The binder covers a helical face and neighbouring loops of a two-component response regulator from Cytophagales, a surface where nonpolar side chains lie among charged ones. Nothing here has been made or tested: all structures and effects on binding are computed predictions.

Target sequence: MKAKLKKILLVDDDPISNYVTEELIREKGICQNIITVTDGKQALNFLQQDRDETSTEAGCILILLDLNMPVMDGFEFMEELEARQLHERVKVAVLTSSDNHKDISQAQQFGFTAYLQKPLVVEEVSSLVDQCFTA

Starting minibinder, 82 residues: NIEDEMEILRRMLRSGGDREEILRALYEFYREIRRLIRERRRRDDDDEEARELEEYLSELEEMVRQLRRILERRRRRRRRRQ

Here is the predicted structure of the unmutated complex.
């Protein structure tokens, strides 16, 4: 049985993009508990704190991850998730640009849950949530 | 035709229409302008066009901030009804 979606974590180094994406997700009614961070280290910190606070719910967080971040890129982030045994708590969808074939090829080697194109179409997020989570 | 698209966005914001549609349009164009600026900076040689694009980017950011205030007020009203 799929987990119920509890939180969406937006990981993008552009705070304006994070805010706009958050508001579109809220207006669409996909999720009301949305957290935004601007790099992978902040994302890891959030996930560790969340594990301590929500001890019983696995697979209830969707991460929308921009791969091209300056402090910790998305691939380093995925390695850290696995090393810290946080990967079972999350589902990760990668945000890619249509022009970035190298990122797409590399992302496929990591087995992400989904690949979404930029600019983000909120209907795609809604579809992904319906596919991966229970109501 | 950046200026044409900017005028469309300005009209959408003034009209008070579908705010989700306005946010989408702002976001899509904001990301496009950022992409163009990055491409020009990669080439290094044409700061004048990048500067013009940065002016549009600044206006788009202000439009997002204006719409943010509207949406935050609506979110407060919805929470109170719950």
């Amino acid at each position: 049985m799929k987990a119920k979606l509890k939180k969406i974590l937006l990981v993008d180094d552009d705070p304006i993009s994070n805010y706009v994406t958050e508001e579109l997700i809220r207006e669409k009614g996909i999720c009301q508990n949305i957290i935004t961070v601007t790099d992978g280290k902040q994302a890891l910190n959030f996930l560790q704190q969340d594990r301590d606070e929500t001890s019983t719910e696995a697979g209830c967080i969707l991460i929308l991850l921009d791969l091209n971040m300056p402090v910790m890129d998305g691939f380093e982030f995925m390695e850290e998730l696995e090393a810290r045994q946080l990967h079972e708590r999350v589902k990760v969808a990668v945000l890619t640009s249509s022009d970035n074939h190298k990122d797409i090829s590399q992302a496929q080697q990591f087995g992400f849950t989904a690949y979404l194109q930029k600019p983000l179409v909120v209907e795609e997020v809604s579809s992904l949530v319906d596919q991966c989570f229970t109501a | 035709n950046i200026e044409d698209e900017m005028e469309i966005l300005r009209r959408m914001l003034r009209s008070g229409g579908d705010r989700e549609e306005i946010l989408r349009a702002l976001y899509e164009f904001y990301r496009e302008i950022r992409r163009l600026i990055r491409e020009r900076r990669r080439r290094d040689d044409d700061d004048e066009e990048a500067r013009e694009l940065e002016e549009y980017l600044s206006e788009l950011e202000e439009m997002v901030r204006q719409l943010r205030r509207i949406l935050e007020r609506r979110r407060r009203r919805r929470r109170r009804r719950q």

Each mutant is built from and compared with the current lead, initially this starting design. All mutations are in the binder.

What does Arg75Lys do, given that this third-helix arginine forms a salt bridge with target Glu23 and lies against target Arg26, a like charge?

The mutant is expected to be a weaker binder and is dropped. Its placement on the target is uncertain, so lysine's shorter reach is only a possible explanation.

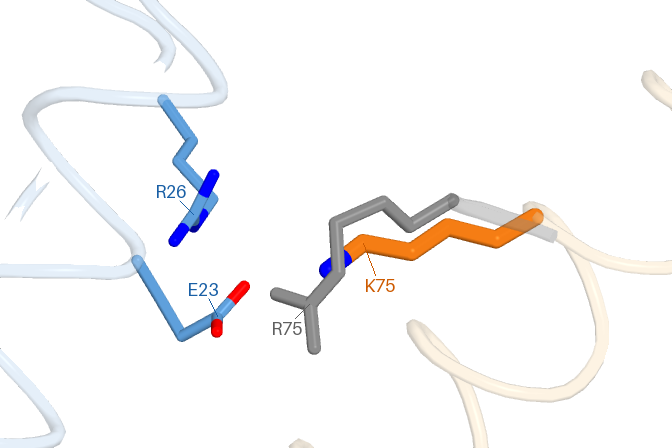
Arg75Lys is overlaid on the earlier pose near target Glu23 and Arg26, with the old side chain gray, the new one orange and target residues blue. Dashes in these pictures mark polar contacts in a single prediction; the text counts only contacts that most of the models share.

Binder Val64, also in the third helix, touches target Ile16 and Tyr19. How does Val64Phe fare?

The modelled interaction gets much stronger, and this becomes the current lead. Phenylalanine keeps those contacts and reaches target Val20, probably covering the nonpolar patch more fully. Elsewhere, binder Arg24 gains a hydrogen bond to the backbone of target Leu120, and binder Arg31 eases away from the like charge of target Lys118.

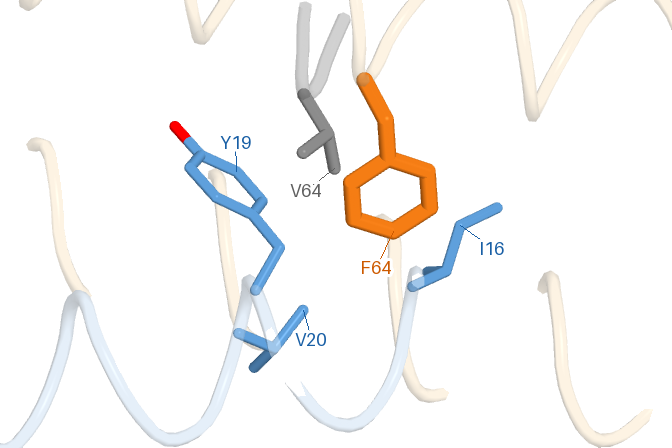
Val64Phe is shown with target Ile16, Tyr19 and Val20.

In the binder's second helix, Arg19 rests against target Glu27 and forms a salt bridge with it. What follows from Arg19Val?

This mutant is superior by the score and takes over as the current lead. Valine still touches Glu27, though it cannot form the bridge. Exposed ion pairs often contribute little, but the contacts do not clearly explain the gain.

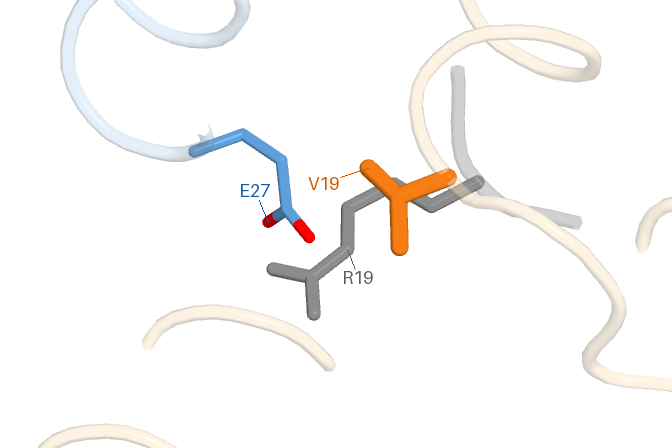
Arg19Val is shown beside target Glu27.

What happens when Glu20Tyr, Leu23Val, Arg24Ile and Arg68Ala come together? Binder Glu20 touches target Leu24 and pairs with target Lys28, while binder Leu23 meets target Glu23 and Leu24. Binder Arg24 bonds to the target's Leu120 backbone, and binder Arg68 lies against target Tyr19.

A much weaker binder is expected, so the set is discarded. The salt bridge and the Leu120 bond disappear. The new tyrosine meets target Leu24 and Val122, valine meets target Val20 and Leu24, isoleucine only grazes that leucine, and alanine stays on Tyr19. The lost polar contacts may matter, but no single mutation can be blamed.

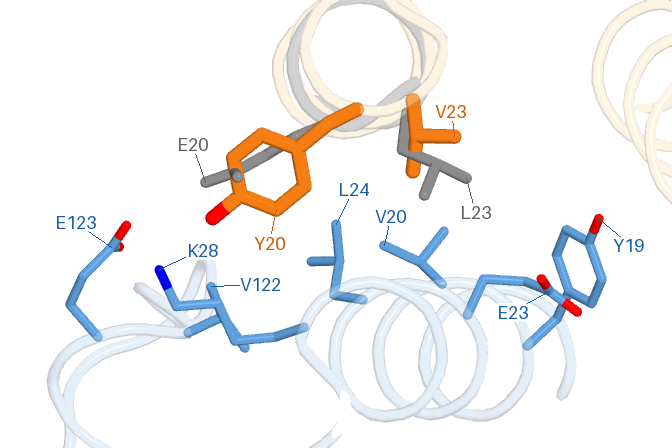
Glu20Tyr and Leu23Val are shown among target residues including Val20, Leu24, Lys28 and Val122.

Binder Val19 sits against target Glu27. Does Val19Ile change anything?

The score is about level, and valine stays. Isoleucine touches the same glutamate, suggesting that its extra carbon finds little to do. A new salt bridge between binder Arg31 and target Asp99 brings no evident benefit.

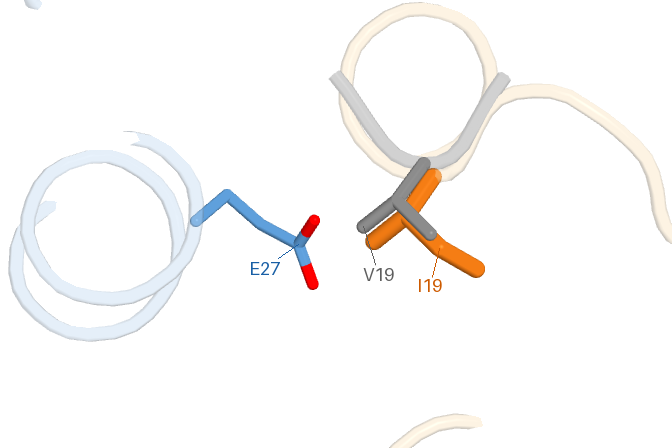
Val19Ile is shown beside target Glu27.

How does Leu71Val fare, where the binder's third helix contacts target Glu23?

The modelled interaction is essentially unchanged, and the current lead keeps leucine. Valine only brushes Glu23, so close packing here seems dispensable.

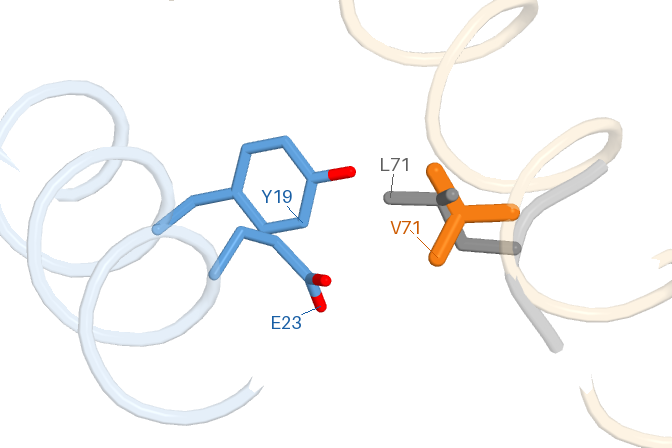
Leu71Val is shown with target Tyr19 and Glu23.

What comes of combining Glu20Leu, Leu23Gln, Arg24Ser and Tyr27Phe? The first three positions hold the contacts with target Glu23, Leu24, Lys28 and Leu120 described above, while binder Tyr27 spans target Ser17, Val20, Lys118 and Pro119.

The mutant is far inferior by the score and is set aside. Leucine now touches target Glu27, glutamine touches target Val20, and serine finds no lasting partner. Phenylalanine meets target Ile16, Ser17 and Val20 but leaves the loop. Losing the Lys28 bridge and the Leu120 bond may again contribute, though the effects cannot be separated.

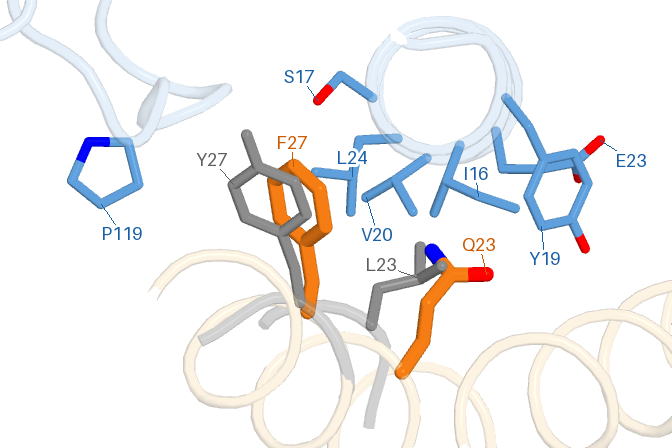
Tyr27Phe and Leu23Gln are shown among target residues including Ile16, Ser17, Val20 and Pro119.

Binder Arg31, in the second helix, only skims target Ser97 and Lys118. What does reversing its charge with Arg31Glu do?

Predicted binding stays about the same, and the mutant is not adopted. The glutamate sits near negatively charged target Asp14, and binder Glu20 loses its bridge to target Lys28. These contacts do not explain why there is no net cost.

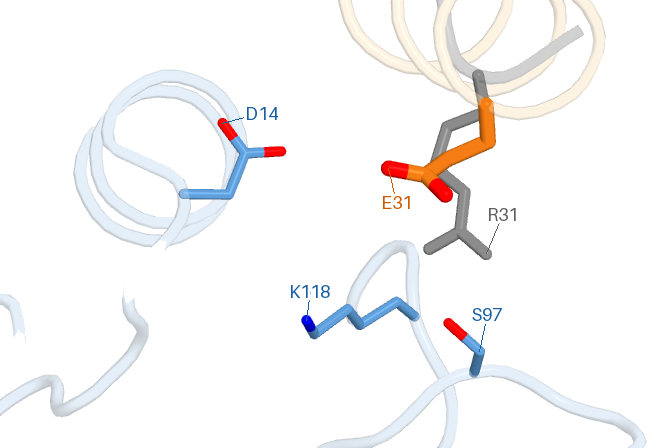
Arg31Glu is shown with target Asp14, Ser97 and Lys118.

What is the effect of Tyr27Val, which replaces the second-helix ring lying across target Ser17, Val20, Lys118 and Pro119?

The modelled interaction gets much weaker, and the current lead stands. The mutant cannot be placed reliably. Perhaps a short, branched, nonpolar side chain poorly suits this junction between the target's helix and loop.

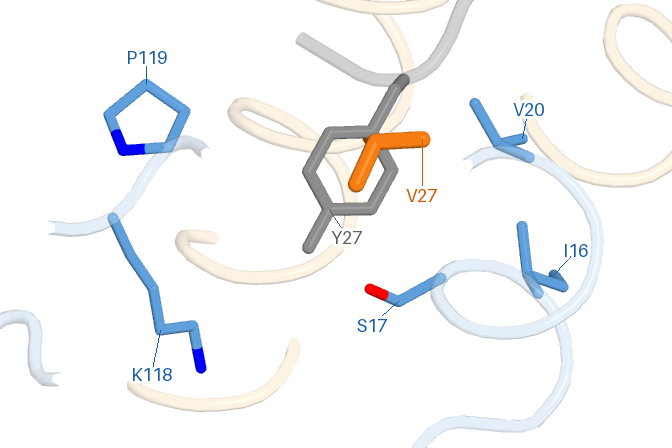
Tyr27Val is shown with target Ile16, Ser17, Val20, Lys118 and Pro119.

In the third helix, binder Arg68 leans on target Tyr19 and hydrogen-bonds to it through its own backbone. How does Arg68Leu turn out?

It is expected to be a far weaker binder and is rejected. No dependable arrangement of the complex emerges. Since leucine retains the backbone groups and could pack against a ring, the old contacts do not explain the loss.

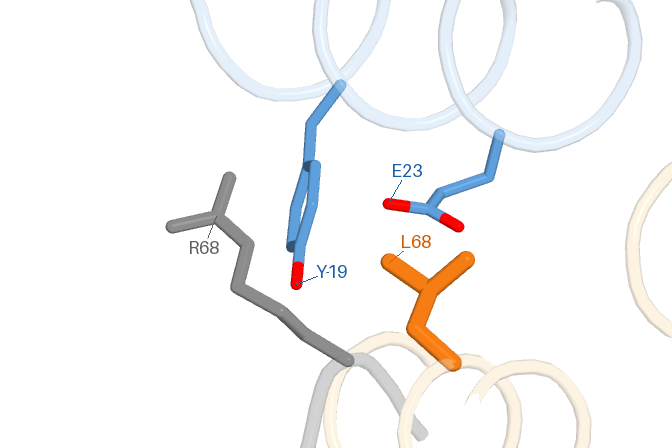
Arg68Leu is shown with target Tyr19 and Glu23.

Nearby, binder Arg65 has no persistent contact with the target. Does Arg65Glu matter?

By the score it is neither superior nor inferior, so arginine remains. Glutamate also finds no partner, which probably accounts for the indifference to charge.

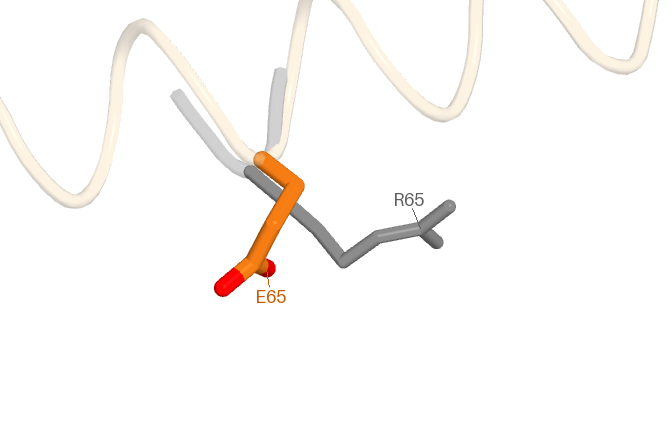
Arg65Glu is shown with no target residue close enough to draw.

Binder Arg34, in the second helix, forms a salt bridge with target Asp14. What does Arg34Tyr bring?

The modelled interaction gets weaker, and the mutation is left behind. Tyrosine makes no lasting contact, and binder Tyr30 also loses its hydrogen bond and packing with Asp14. A positive charge at position 34 probably helps hold this acidic loop residue.

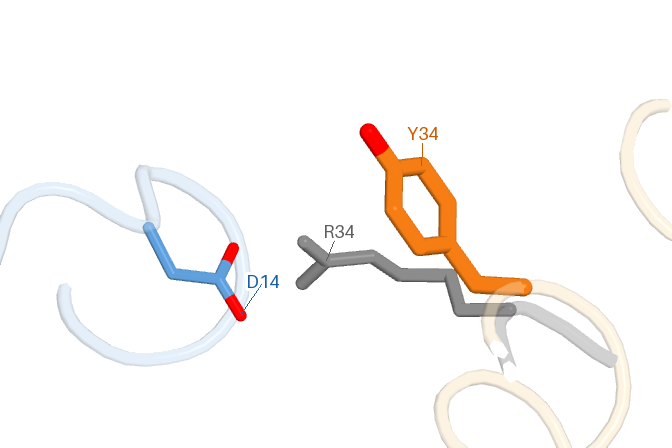
Arg34Tyr is shown beside target Asp14.

What results from Tyr27Asn, Arg31Glu, Arg34Lys and Arg68Pro together? In the current lead, Tyr27 spans the target's helix and loop, Arg31 skims target Ser97 and Lys118, Arg34 pairs with target Asp14, and Arg68 contacts target Tyr19.

The mutant is expected to be a stronger binder and becomes the current lead. Asparagine touches target Val20, while glutamate hydrogen-bonds to target Ser17 and lies against target Lys118 and Pro119. Lysine keeps the Asp14 bridge and also bonds to Ser17, despite approaching Lys118, and proline rests on Tyr19. Binder Arg24 trades its backbone partner for a salt bridge with target Glu123.

Positions 31 and 34 seem to take over contacts that the tyrosine gives up, which might explain why a small residue is tolerated at 27 here. No mutation earns individual credit: Arg31Glu alone is neutral, and proline usually strains a helix.

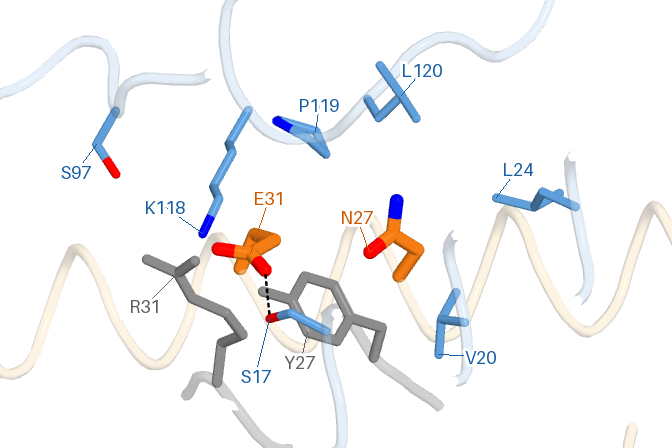
Tyr27Asn and Arg31Glu are shown among target residues including Ser17, Val20, Lys118 and Pro119.

Binder Glu20 now pairs with target Lys28 while lying near the like charge of target Glu123. What does Glu20Leu do alone?

The modelled interaction holds steady, and glutamate is retained. Leucine touches target Glu27 instead. Removing an attraction and a repulsion together may roughly cancel out.

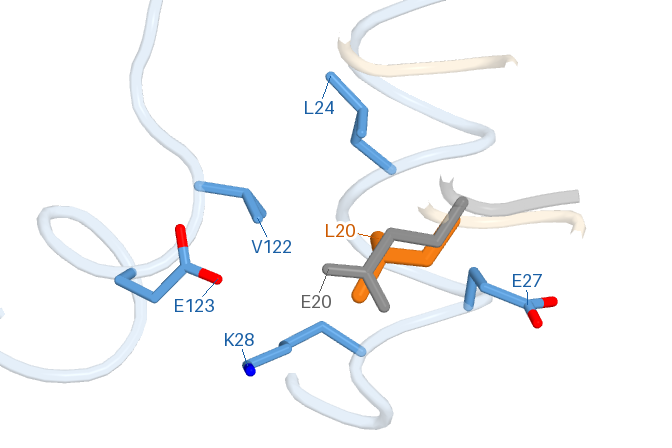
Glu20Leu is shown with target Leu24, Glu27, Lys28, Val122 and Glu123.

What about Glu3Arg, at a first-helix position with no regular partner on the target?

The mutant is expected to bind about equally well and is not carried forward. Arginine likewise makes no sustained contact, presumably because it lies outside the interface.

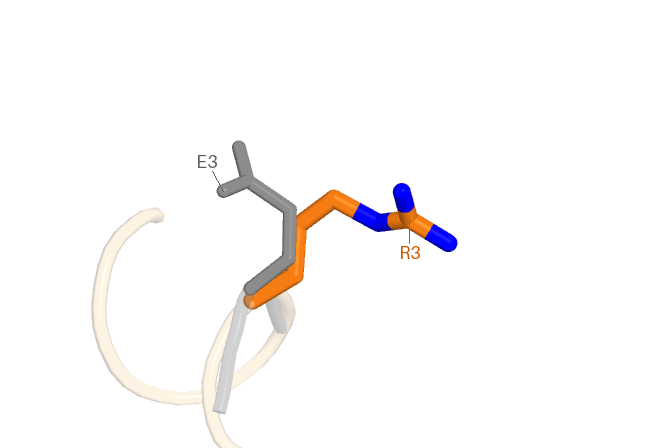
Glu3Arg is shown with no target residue within drawing range.

How do Tyr30Asn, Phe64Tyr, Leu67Trp and Pro68Ile fare together? Binder Tyr30 hydrogen-bonds to target Asp14 and covers both it and target Ile16. Binder Phe64 meets target Ile16 and Val20, and binder Leu67 and Pro68 touch target Tyr19.

By the score this mutant is far inferior, and the current lead is kept. Asparagine preserves the hydrogen bond and the Ile16 contact, but not the packing against Asp14. The new tyrosine meets Ile16 and Tyr19 while losing Val20, and tryptophan and isoleucine remain on Tyr19. Binder Arg78 also loses a salt bridge to target Glu27. Added bulk may shift the third helix, though no one mutation is isolated.

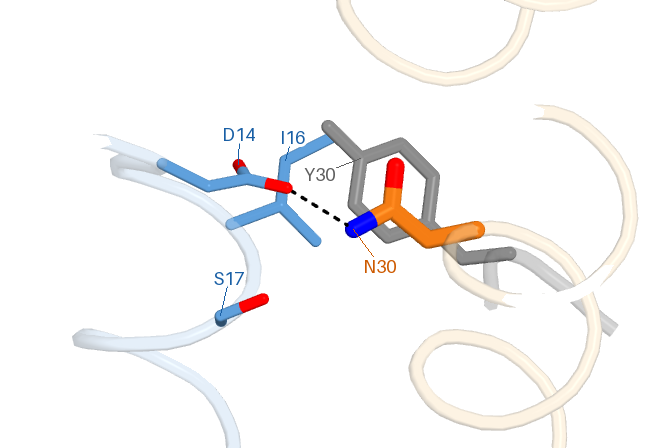
Tyr30Asn is shown with target Asp14, Ile16 and Ser17.

Binder Leu71 still rests against target Glu23. What does Leu71Glu do?

The modelled interaction gets weaker, so leucine stays. Glutamate fails to keep contact with the target, and binder Val19 and Glu20 lose their holds on target Glu27 and Lys28, respectively. Since valine is tolerated here in an earlier lead, negative charge facing an acidic patch is a likelier cause than lost packing.

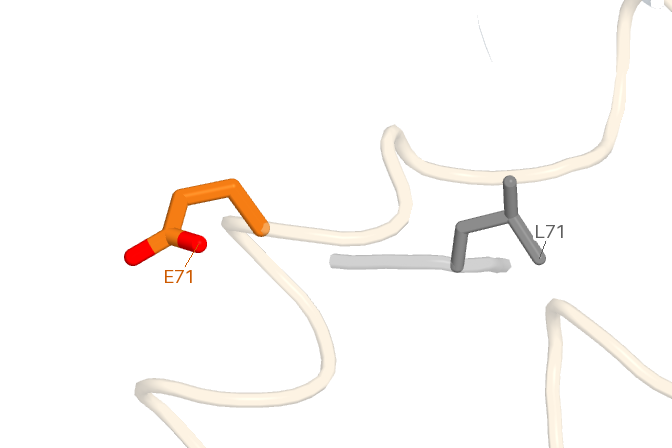
Leu71Glu is shown with the old binder overlaid on the new pose and no target residue near enough to draw.

The best design overall carries Arg19Val, Tyr27Asn, Arg31Glu, Arg34Lys, Val64Phe and Arg68Pro. It is expected to be a much stronger binder than the starting design, and its interface is predicted with confidence.

Final sequence: NIEDEMEILRRMLRSGGDVEEILRALNEFYEEIKRLIRERRRRDDDDEEARELEEYLSELEEMFRQLPRILERRRRRRRRRQ

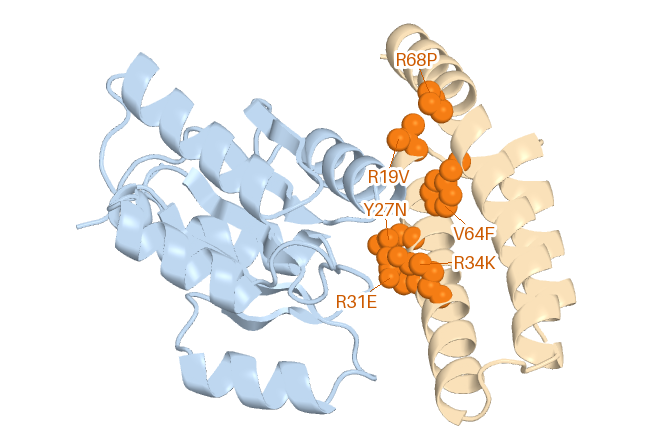
The whole final complex is shown with the target pale blue, the binder pale orange and side chains that differ from the start as orange spheres.

The predictions favor a binder whose second and third helices cover the target's nonpolar patch and meet the charges around it. The clearest gain comes from phenylalanine at binder position 64, over target Ile16 and Val20. Around it, binder Leu23 covers target Leu24, binder Leu67 and Pro68 meet target Tyr19, and binder Tyr30 links target Ile16 and Asp14. Valine or isoleucine suits binder position 19, and leucine or valine suits 71.

Among polar contacts, the predictions favor a positive side chain at binder position 34 for target Asp14, and arginine at 75 for target Glu23 and Glu27. Binder Arg38 and Arg42 also pair with target Asp99, though neither is varied. Binder Asn27, Glu31, Lys34 and Pro68 are supported only as a set. The single changes to avoid in the binder are valine at 27, tyrosine at 34, leucine at 68, glutamate at 71 and lysine at 75, while reversing charges that do not contact the target offers no predicted gain.